# Substitutions in a minibinder against a DUF503 protein

The target was a DUF503 domain-containing protein from Candidatus Cloacimonadota.

Target sequence: MKIGNCVVEIYIPNTSTLKEKRSVIKGLKDRIHNKFNVSISEIDKNDNHKHSTIAFVTVSNSSRYTDKILAQVIKFMEKQKQFEIISYNTEIF

Starting binder, 84 residues: DDPEEEEEEEERERLRRRRRYKKSRKNSADSLRRLFRIILKMLKDALEEGEGDERDEKDLRTLKLALRIIKRFFKEAREEEEHQ

Here is the predicted structure of the unmutated complex.
Amino acid sequence: MKIGNCVVEIYIPNTSTLKEKRSVIKGLKDRIHNKFNVSISEIDKNDNHKHSTIAFVTVSNSSRYTDKILAQVIKFMEKQKQFEIISYNTEIF
Amino acid sequence: DDPEEEEEEEERERLRRRRRYKKSRKNSADSLRRLFRIILKMLKDALEEGEGDERDEKDLRTLKLALRIIKRFFKEAREEEEHQ
């Protein structure tokens, strides 16, 4: 069994409040849950309405499949228009 | 000697390194500890925001499985050190 983890930093340009940010993050989490078998949460910058640190995690029997899923989630996030990816970091264990 | 400035400088360094190519094999124990902390944060978030529906239970199962795997890695690492 392998663990895939990705930590993503995003910038959310069009929010004025934490409530608006939480709505953007909830929408992202819902869409990712519907398309991918990963767990996803905001893990830092919860009190910042312009930035978020998001982690997603998956478990599978194959490092190659795990890496593919992490890359697919990132590509999906790159297509979203509500935020911009600043950076991301992936690790497989 | 200002901890807030030190944290900001470290964050700026991370942003300048747009992609971190991992050499986690060199220091896998530290990487596992960091992952362990991330998993615990995700678990806490799921428990506090979750309402016990099917999606939340799936998230909890995935995170708990990951945690079991990490704990097994730590246990195996300790046993190897004790035998050497």

Every structure and binding effect described here was predicted by computation, not measured.

## Trial 1

Tyrosine in place of Arg18 and lysine in place of Leu35 left the binder's predicted hold far looser than that of the starting design, the first incumbent. Loop residue Arg18 had only grazed the target, whereas Leu35, in the first helix, had packed against the target's Ile3, Asn5 and Phe93. The variant had no reliable pose to inspect, but a charge on that largely nonpolar patch seemed the likelier cause.

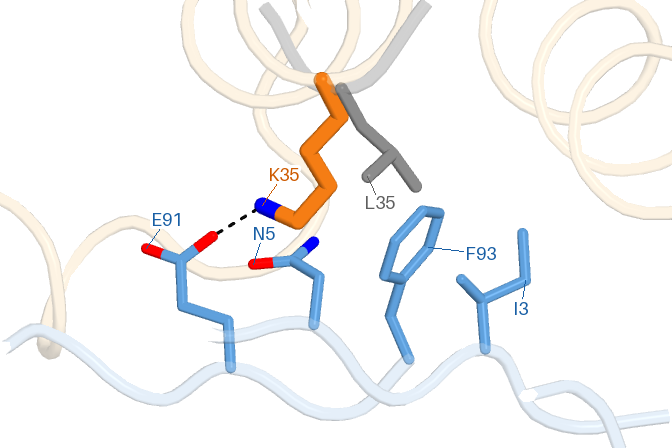
Lysine in place of Leu35 near target Ile3, Asn5, Glu91 and Phe93, with the old side chain gray, the new one orange and target residues blue. In every panel, a dashed line is a polar contact in that particular model; only those that persist from model to model count as bonds in the text.

## Trial 2

For glutamine in place of Arg20 and tyrosine in place of Met42, the predicted verdict was strongly unfavorable. Arg20, in a loop, had brushed target Tyr88. Met42, in the first helix, had lain across the target's strands at Ser39, Ile40, Ser41, Ala55 and Val57. Again no dependable pose emerged. A rigid aromatic ring may not have fitted where flexible methionine did.

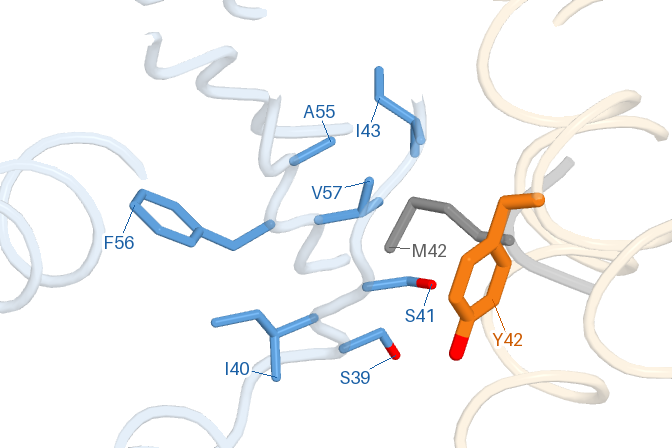
Tyrosine in place of Met42, with target Ser39, Ile40, Ser41, Ala55 and Val57.

## Trial 3

Serine in place of Arg20 and leucine in place of Asp45 were inconsequential for predicted binding. Ser20 made no lasting contact. In the first helix, Leu45 could not keep the aspartate's hydrogen bond to target Ser41 and only skimmed Ser41 and Glu42. That bond appeared dispensable, and the tolerated loss of Arg20 pointed further toward Tyr42 as the trouble in trial 2.

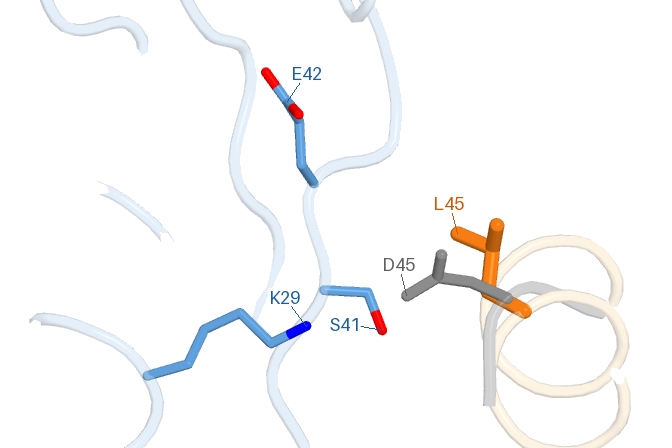
Leucine in place of Asp45, with target Lys29, Ser41 and Glu42.

## Trial 4

Leucine in place of Ser31 and asparagine in place of Leu35, both in the first helix, loosened the modelled hold. Ser31 had rested on target Phe93, while Leu31 merely grazed Glu91. Asn35 hydrogen-bonded to target Asn5 and still met Phe93 but lost Ile3, and binder Ile39 came off target Val57. Together with trial 1, this suggested that position 35 needed nonpolar packing more than a polar partner.

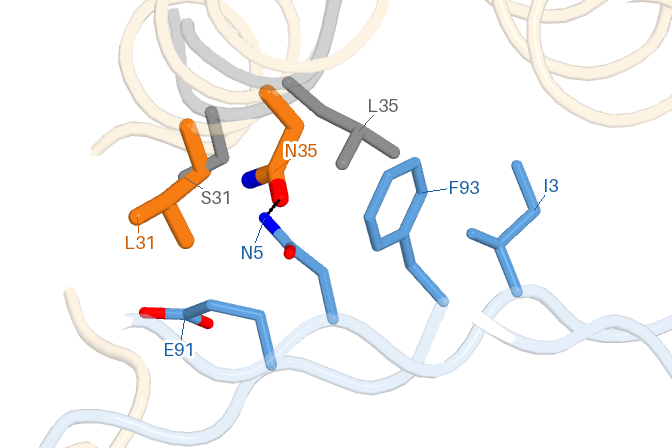
Asparagine in place of Leu35 and leucine in place of Ser31, with target Ile3, Asn5, Glu91 and Phe93.

## Trial 5

With isoleucine in place of Arg20 and tryptophan in place of Glu49, the computed verdict was neutral. Ile20 brushed target Tyr88 as arginine had. Trp49, in the first helix, gave up a salt bridge to target Lys29 for a glancing contact with Lys45. Binder Met42 gained target Phe56, while binder Ala66 lost Ile3. The salt bridge did not seem essential.

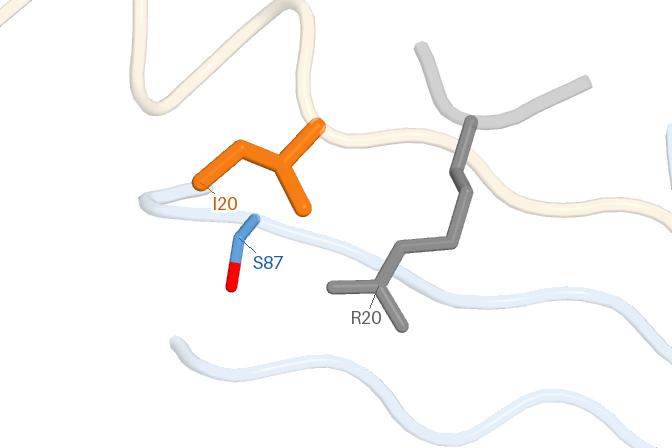
Isoleucine in place of Arg20 near target Ser87, with the old binder laid onto the new pose.

## Trial 6

Tyrosine in place of Lys22 and asparagine in place of Asp59 had no real consequence for predicted binding. Loop position 22 lost its faint contact with target Asn89 and Thr90. In the second helix, Asp59 had hydrogen-bonded to target His33 and Ser39. Asn59 lost His33 but kept Ser39 and added a backbone hydrogen bond there, so a similarly shaped amide apparently could stand in for the acid.

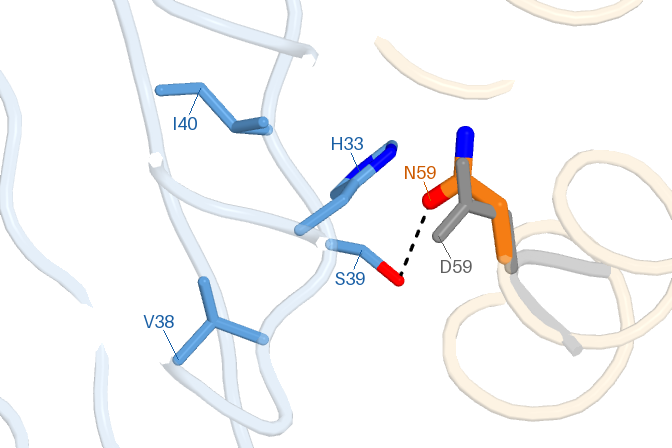
Asparagine in place of Asp59, with target His33, Val38, Ser39 and Ile40.

## Trial 7

Phenylalanine in place of Leu32 and methionine in place of Ile39 left the predicted hold as it was. Both first-helix positions kept their target partners, Phe93 and Val57 respectively, although binder Leu63 slipped from target Ser39 and binder Ile70 from Ile3. These sites seemed to accept nonpolar side chains of different shapes.

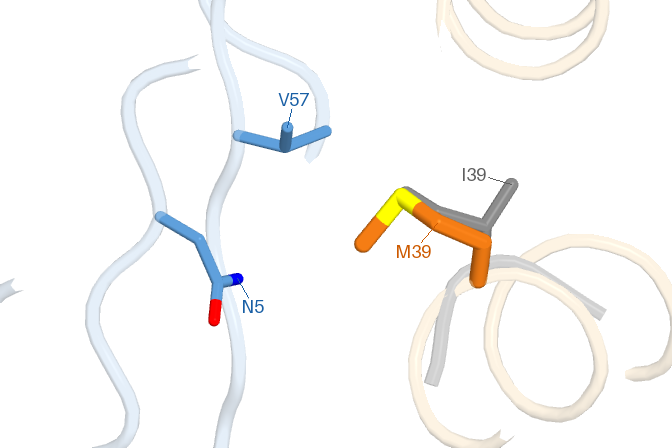
Methionine in place of Ile39, with target Asn5 and Val57.

## Trial 8

The predicted verdict on serine in place of Lys22 and phenylalanine in place of Arg55 was unfavorable. Arg55, in the second helix, had formed a salt bridge with target Asp30, lain against His33 and hydrogen-bonded to Asn34. Phe55 held none of these. The binder's Ile39 also lost target Val57, and its Asp59 lost the bond to Ser39.

Ser22 gained a hydrogen bond to target Asn89, binder Lys41 a salt bridge to Asp44 and binder Leu63 a contact with Val57. These apparently did not make up for the losses around the polar patch at His33.

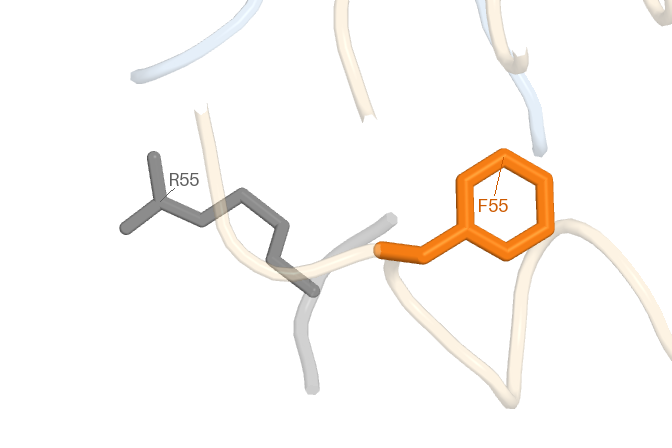
Phenylalanine in place of Arg55, with the old binder laid onto the new pose and no target residue close enough to draw.

## Trial 9

For modelled binding, aspartate in place of Leu15 and isoleucine in place of Leu32 were inconsequential. Loop position 15 had no stable target contact before or after. Ile32 covered target Phe93 as leucine and phenylalanine had, again suggesting that nonpolar character mattered more than shape.

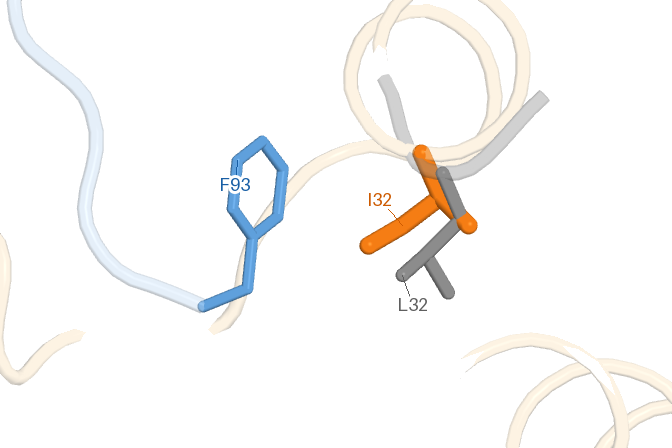
Isoleucine in place of Leu32, with target Phe93.

## Trial 10

Proline in place of Leu15 and glutamine in place of Arg55 tightened the predicted hold, and this variant became the incumbent. Pro15 stayed clear of the target. Gln55 dropped the links to target Asp30 and Asn34 but, unlike phenylalanine, remained against His33. Along the first helix, Ile38 gained target Val7, and Lys41 gained packing and a salt bridge with Asp44.

Arginine's charge was evidently unnecessary. A shorter polar residue may have let the helices settle better, or proline may have stiffened the loop; the trial did not separate the two.

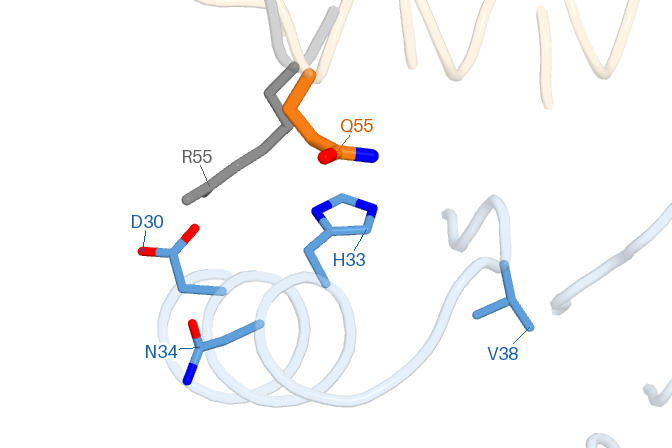
Glutamine in place of Arg55, with target Asp30, His33, Asn34 and Val38.

## Trial 11

For alanine in place of Lys41 and leucine in place of Ala66, the computed verdict was unfavorable. Ala41 kept target Ile43 but lost both packing and salt bridge with Asp44. In the second helix, Leu66 pressed on target Ile3, Val57 and Val59, where alanine had scarcely reached. However, its neighbors Leu65 and Ile70 lost target Val59 and Ile3, even as binder Arg19 reached Ser87 and binder Lys58 bonded to Asn37. Either the missing lysine or a leucine propping the helix away could have been responsible.

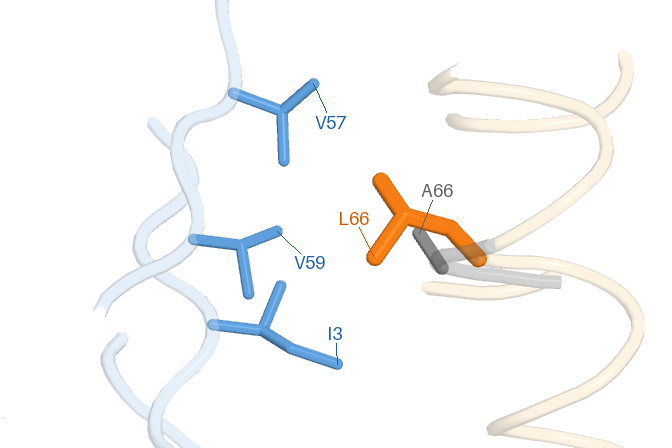
Leucine in place of Ala66, with target Ile3, Val57 and Val59.

## Trial 12

Isoleucine in place of Ala46 and tryptophan in place of Phe73 were beneficial for predicted binding, and both were carried into the new incumbent. Neither original residue had made steady target contact. Ile46, in the first helix, just reached target Ser41, while Trp73, in the second, packed against Ile3 and Phe93.

Binder Lys58 gained a hydrogen bond to target Asn37, and binder Leu63 met Val57. The binder's Met42 and Asp45 lost their packing and hydrogen bond, respectively, with target Ser41, and Asp45 lost its packing on Lys45. The larger indole ring, extending coverage of the patch beside binder Leu35, was the most plausible source of the gain, though it was not tested alone.

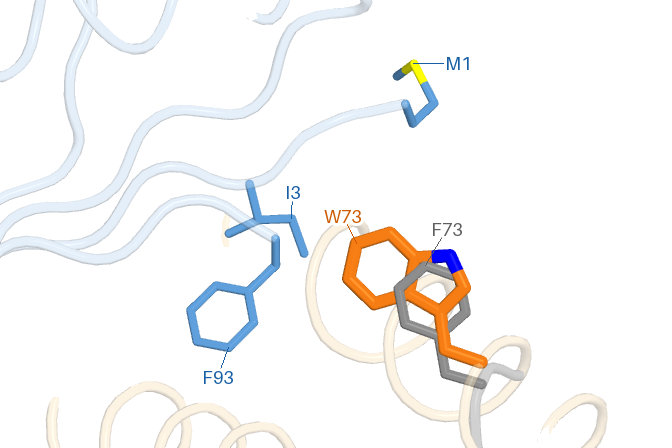
Tryptophan in place of Phe73, with target Met1, Ile3 and Phe93.

## Trial 13

Asparagine in place of Gln55 and isoleucine in place of Thr62 left the modelled hold unchanged. Asn55 still lay against target His33. Thr62 had made only light contact from the second helix, whereas Ile62 packed on target Asn37, Val38, Ser39 and Val57. The pose shifted: binder Ile39 left target Val57, binder Lys58 traded Asn37 for the His33 backbone, and binder Met42 and Glu48 picked up Ser41 and Lys45. The added bulk seemed to rearrange the interface without improving it.

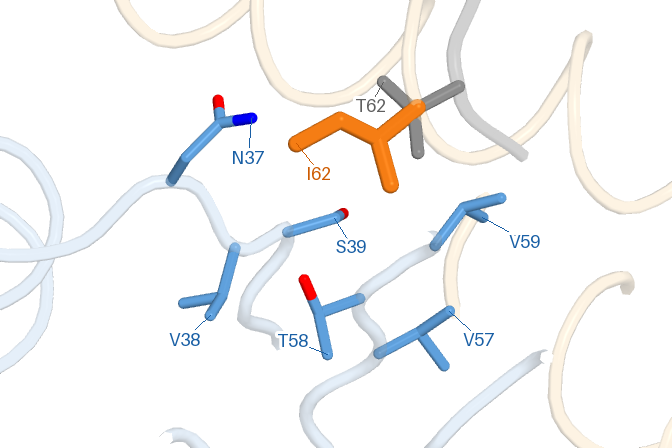
Isoleucine in place of Thr62, with target Asn37, Val38, Ser39 and Val57.

## Trial 14

The predicted verdict on serine in place of Met42 and tyrosine in place of Leu65 was neutral. Ser42 replaced methionine's broad packing with a backbone hydrogen bond to target Ser41. Tyr65, in the second helix, packed on target Met1 and Val59, which leucine had only grazed.

In the shifted pose, binder Ile38 reached target Asn5, binder Ile39 lost Val57, and binder Asp59 exchanged its Ser39 bond for one to the Ile40 backbone while leaning on His33. These gains may have offset the missing methionine. Position 42 appeared to tolerate shrinking better than the aromatic ring of trial 2.

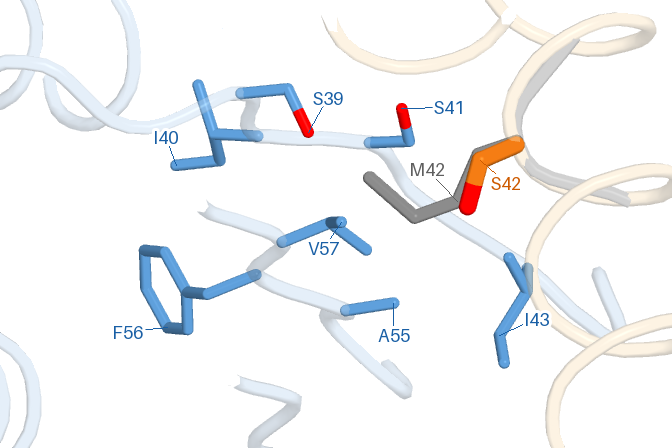
Serine in place of Met42, with target Ser39, Ile40, Ser41, Ala55, Phe56 and Val57.

## Trial 15

Valine in place of Glu6 and valine in place of Arg25 were inconsequential for computed binding. Glu6 had sat near the like-charged target Asp67, and Arg25 had brushed Ile92. The pose moved, and neither loop valine made lasting contact. Removing the possible repulsion brought no evident benefit.

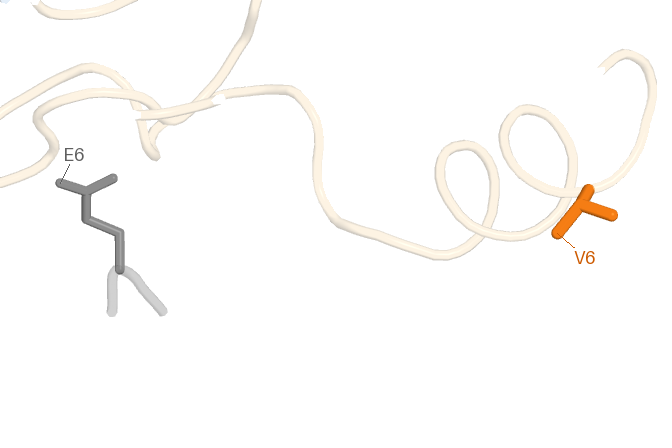
Valine in place of Glu6, with the old binder laid onto the new pose and no target residue close enough to draw.

## Trial 16

Threonine in place of Arg19 and threonine in place of Asp59 loosened the predicted hold. Loop position 19 lost only a faint contact with target Ser87. Thr59 still touched target Ser39 but hydrogen-bonded to neither it nor His33. Binder Lys58 lost target Asn37 and binder Leu63 lost Ser39 and Val57, although binder Thr62 and Leu65 gained Ser39 and Val59. Since asparagine had been tolerated at 59, the shorter, branched threonine probably could not reach the same bonding partners.

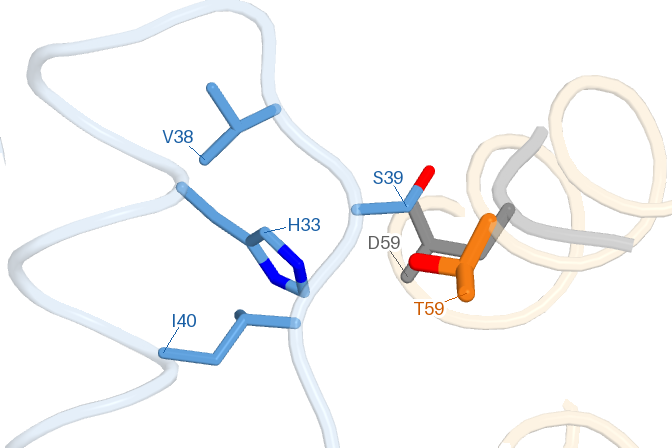
Threonine in place of Asp59, with target His33, Val38, Ser39 and Ile40.

## Trial 17

With arginine in place of Lys22 and leucine in place of Arg25, the modelled verdict was neutral. The original loop residues had only skimmed the target's strand from Asn89 to Ile92, and neither replacement engaged it steadily. Those light contacts apparently contributed little.

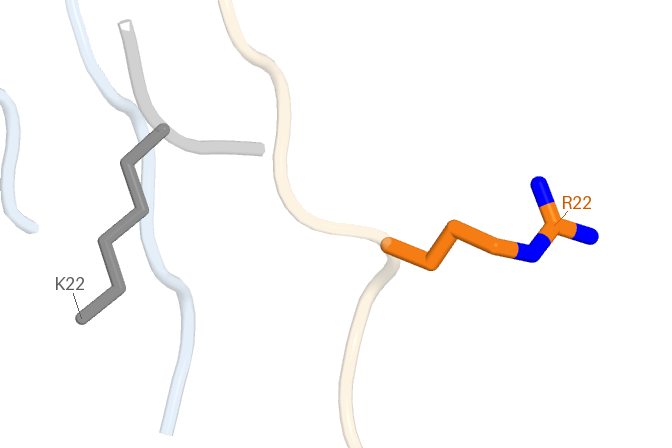
Arginine in place of Lys22, with the old binder laid onto the new pose and no target residue close enough to draw.

## What the target wanted

The best design was the incumbent from trial 12, carrying Pro15, Ile46, Gln55 and Trp73. Its interface was modelled with confidence, and its predicted binding was far better than that of the starting binder.

Final sequence: DDPEEEEEEEERERPRRRRRYKKSRKNSADSLRRLFRIILKMLKDILEEGEGDEQDEKDLRTLKLALRIIKRWFKEAREEEEHQ

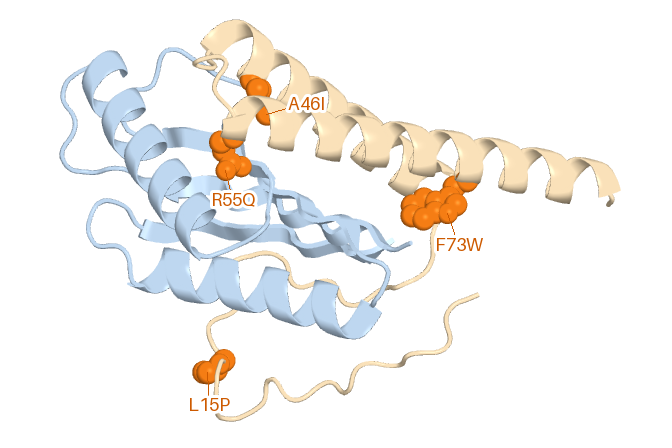
The final complex, with the target pale blue, the binder pale orange and side chains that differ from the start as orange spheres.

The predictions favored nonpolar coverage of the target's strands by both binder helices. Around target Ile3 and Phe93, that meant leucine at 35, tryptophan at 73 and a nonpolar residue at 32, supported by Ile69 and Ile70. Binder Ile39, Met42 and Leu63 covered the area around target Val57.

Near target His33 and Ser39, the predictions favored polar side chains: glutamine or asparagine at 55, and aspartate or asparagine at 59. Lys41, paired with target Asp44, looked worth keeping. The binder's loop ahead of the first helix offered little steady contact and seemed broadly tolerant.

The predictions argued against charged or polar residues at 35, tyrosine at 42, phenylalanine at 55, threonine at 59, and alanine at 41 combined with leucine at 66. Because every trial paired two substitutions, each single-position preference remained an inference.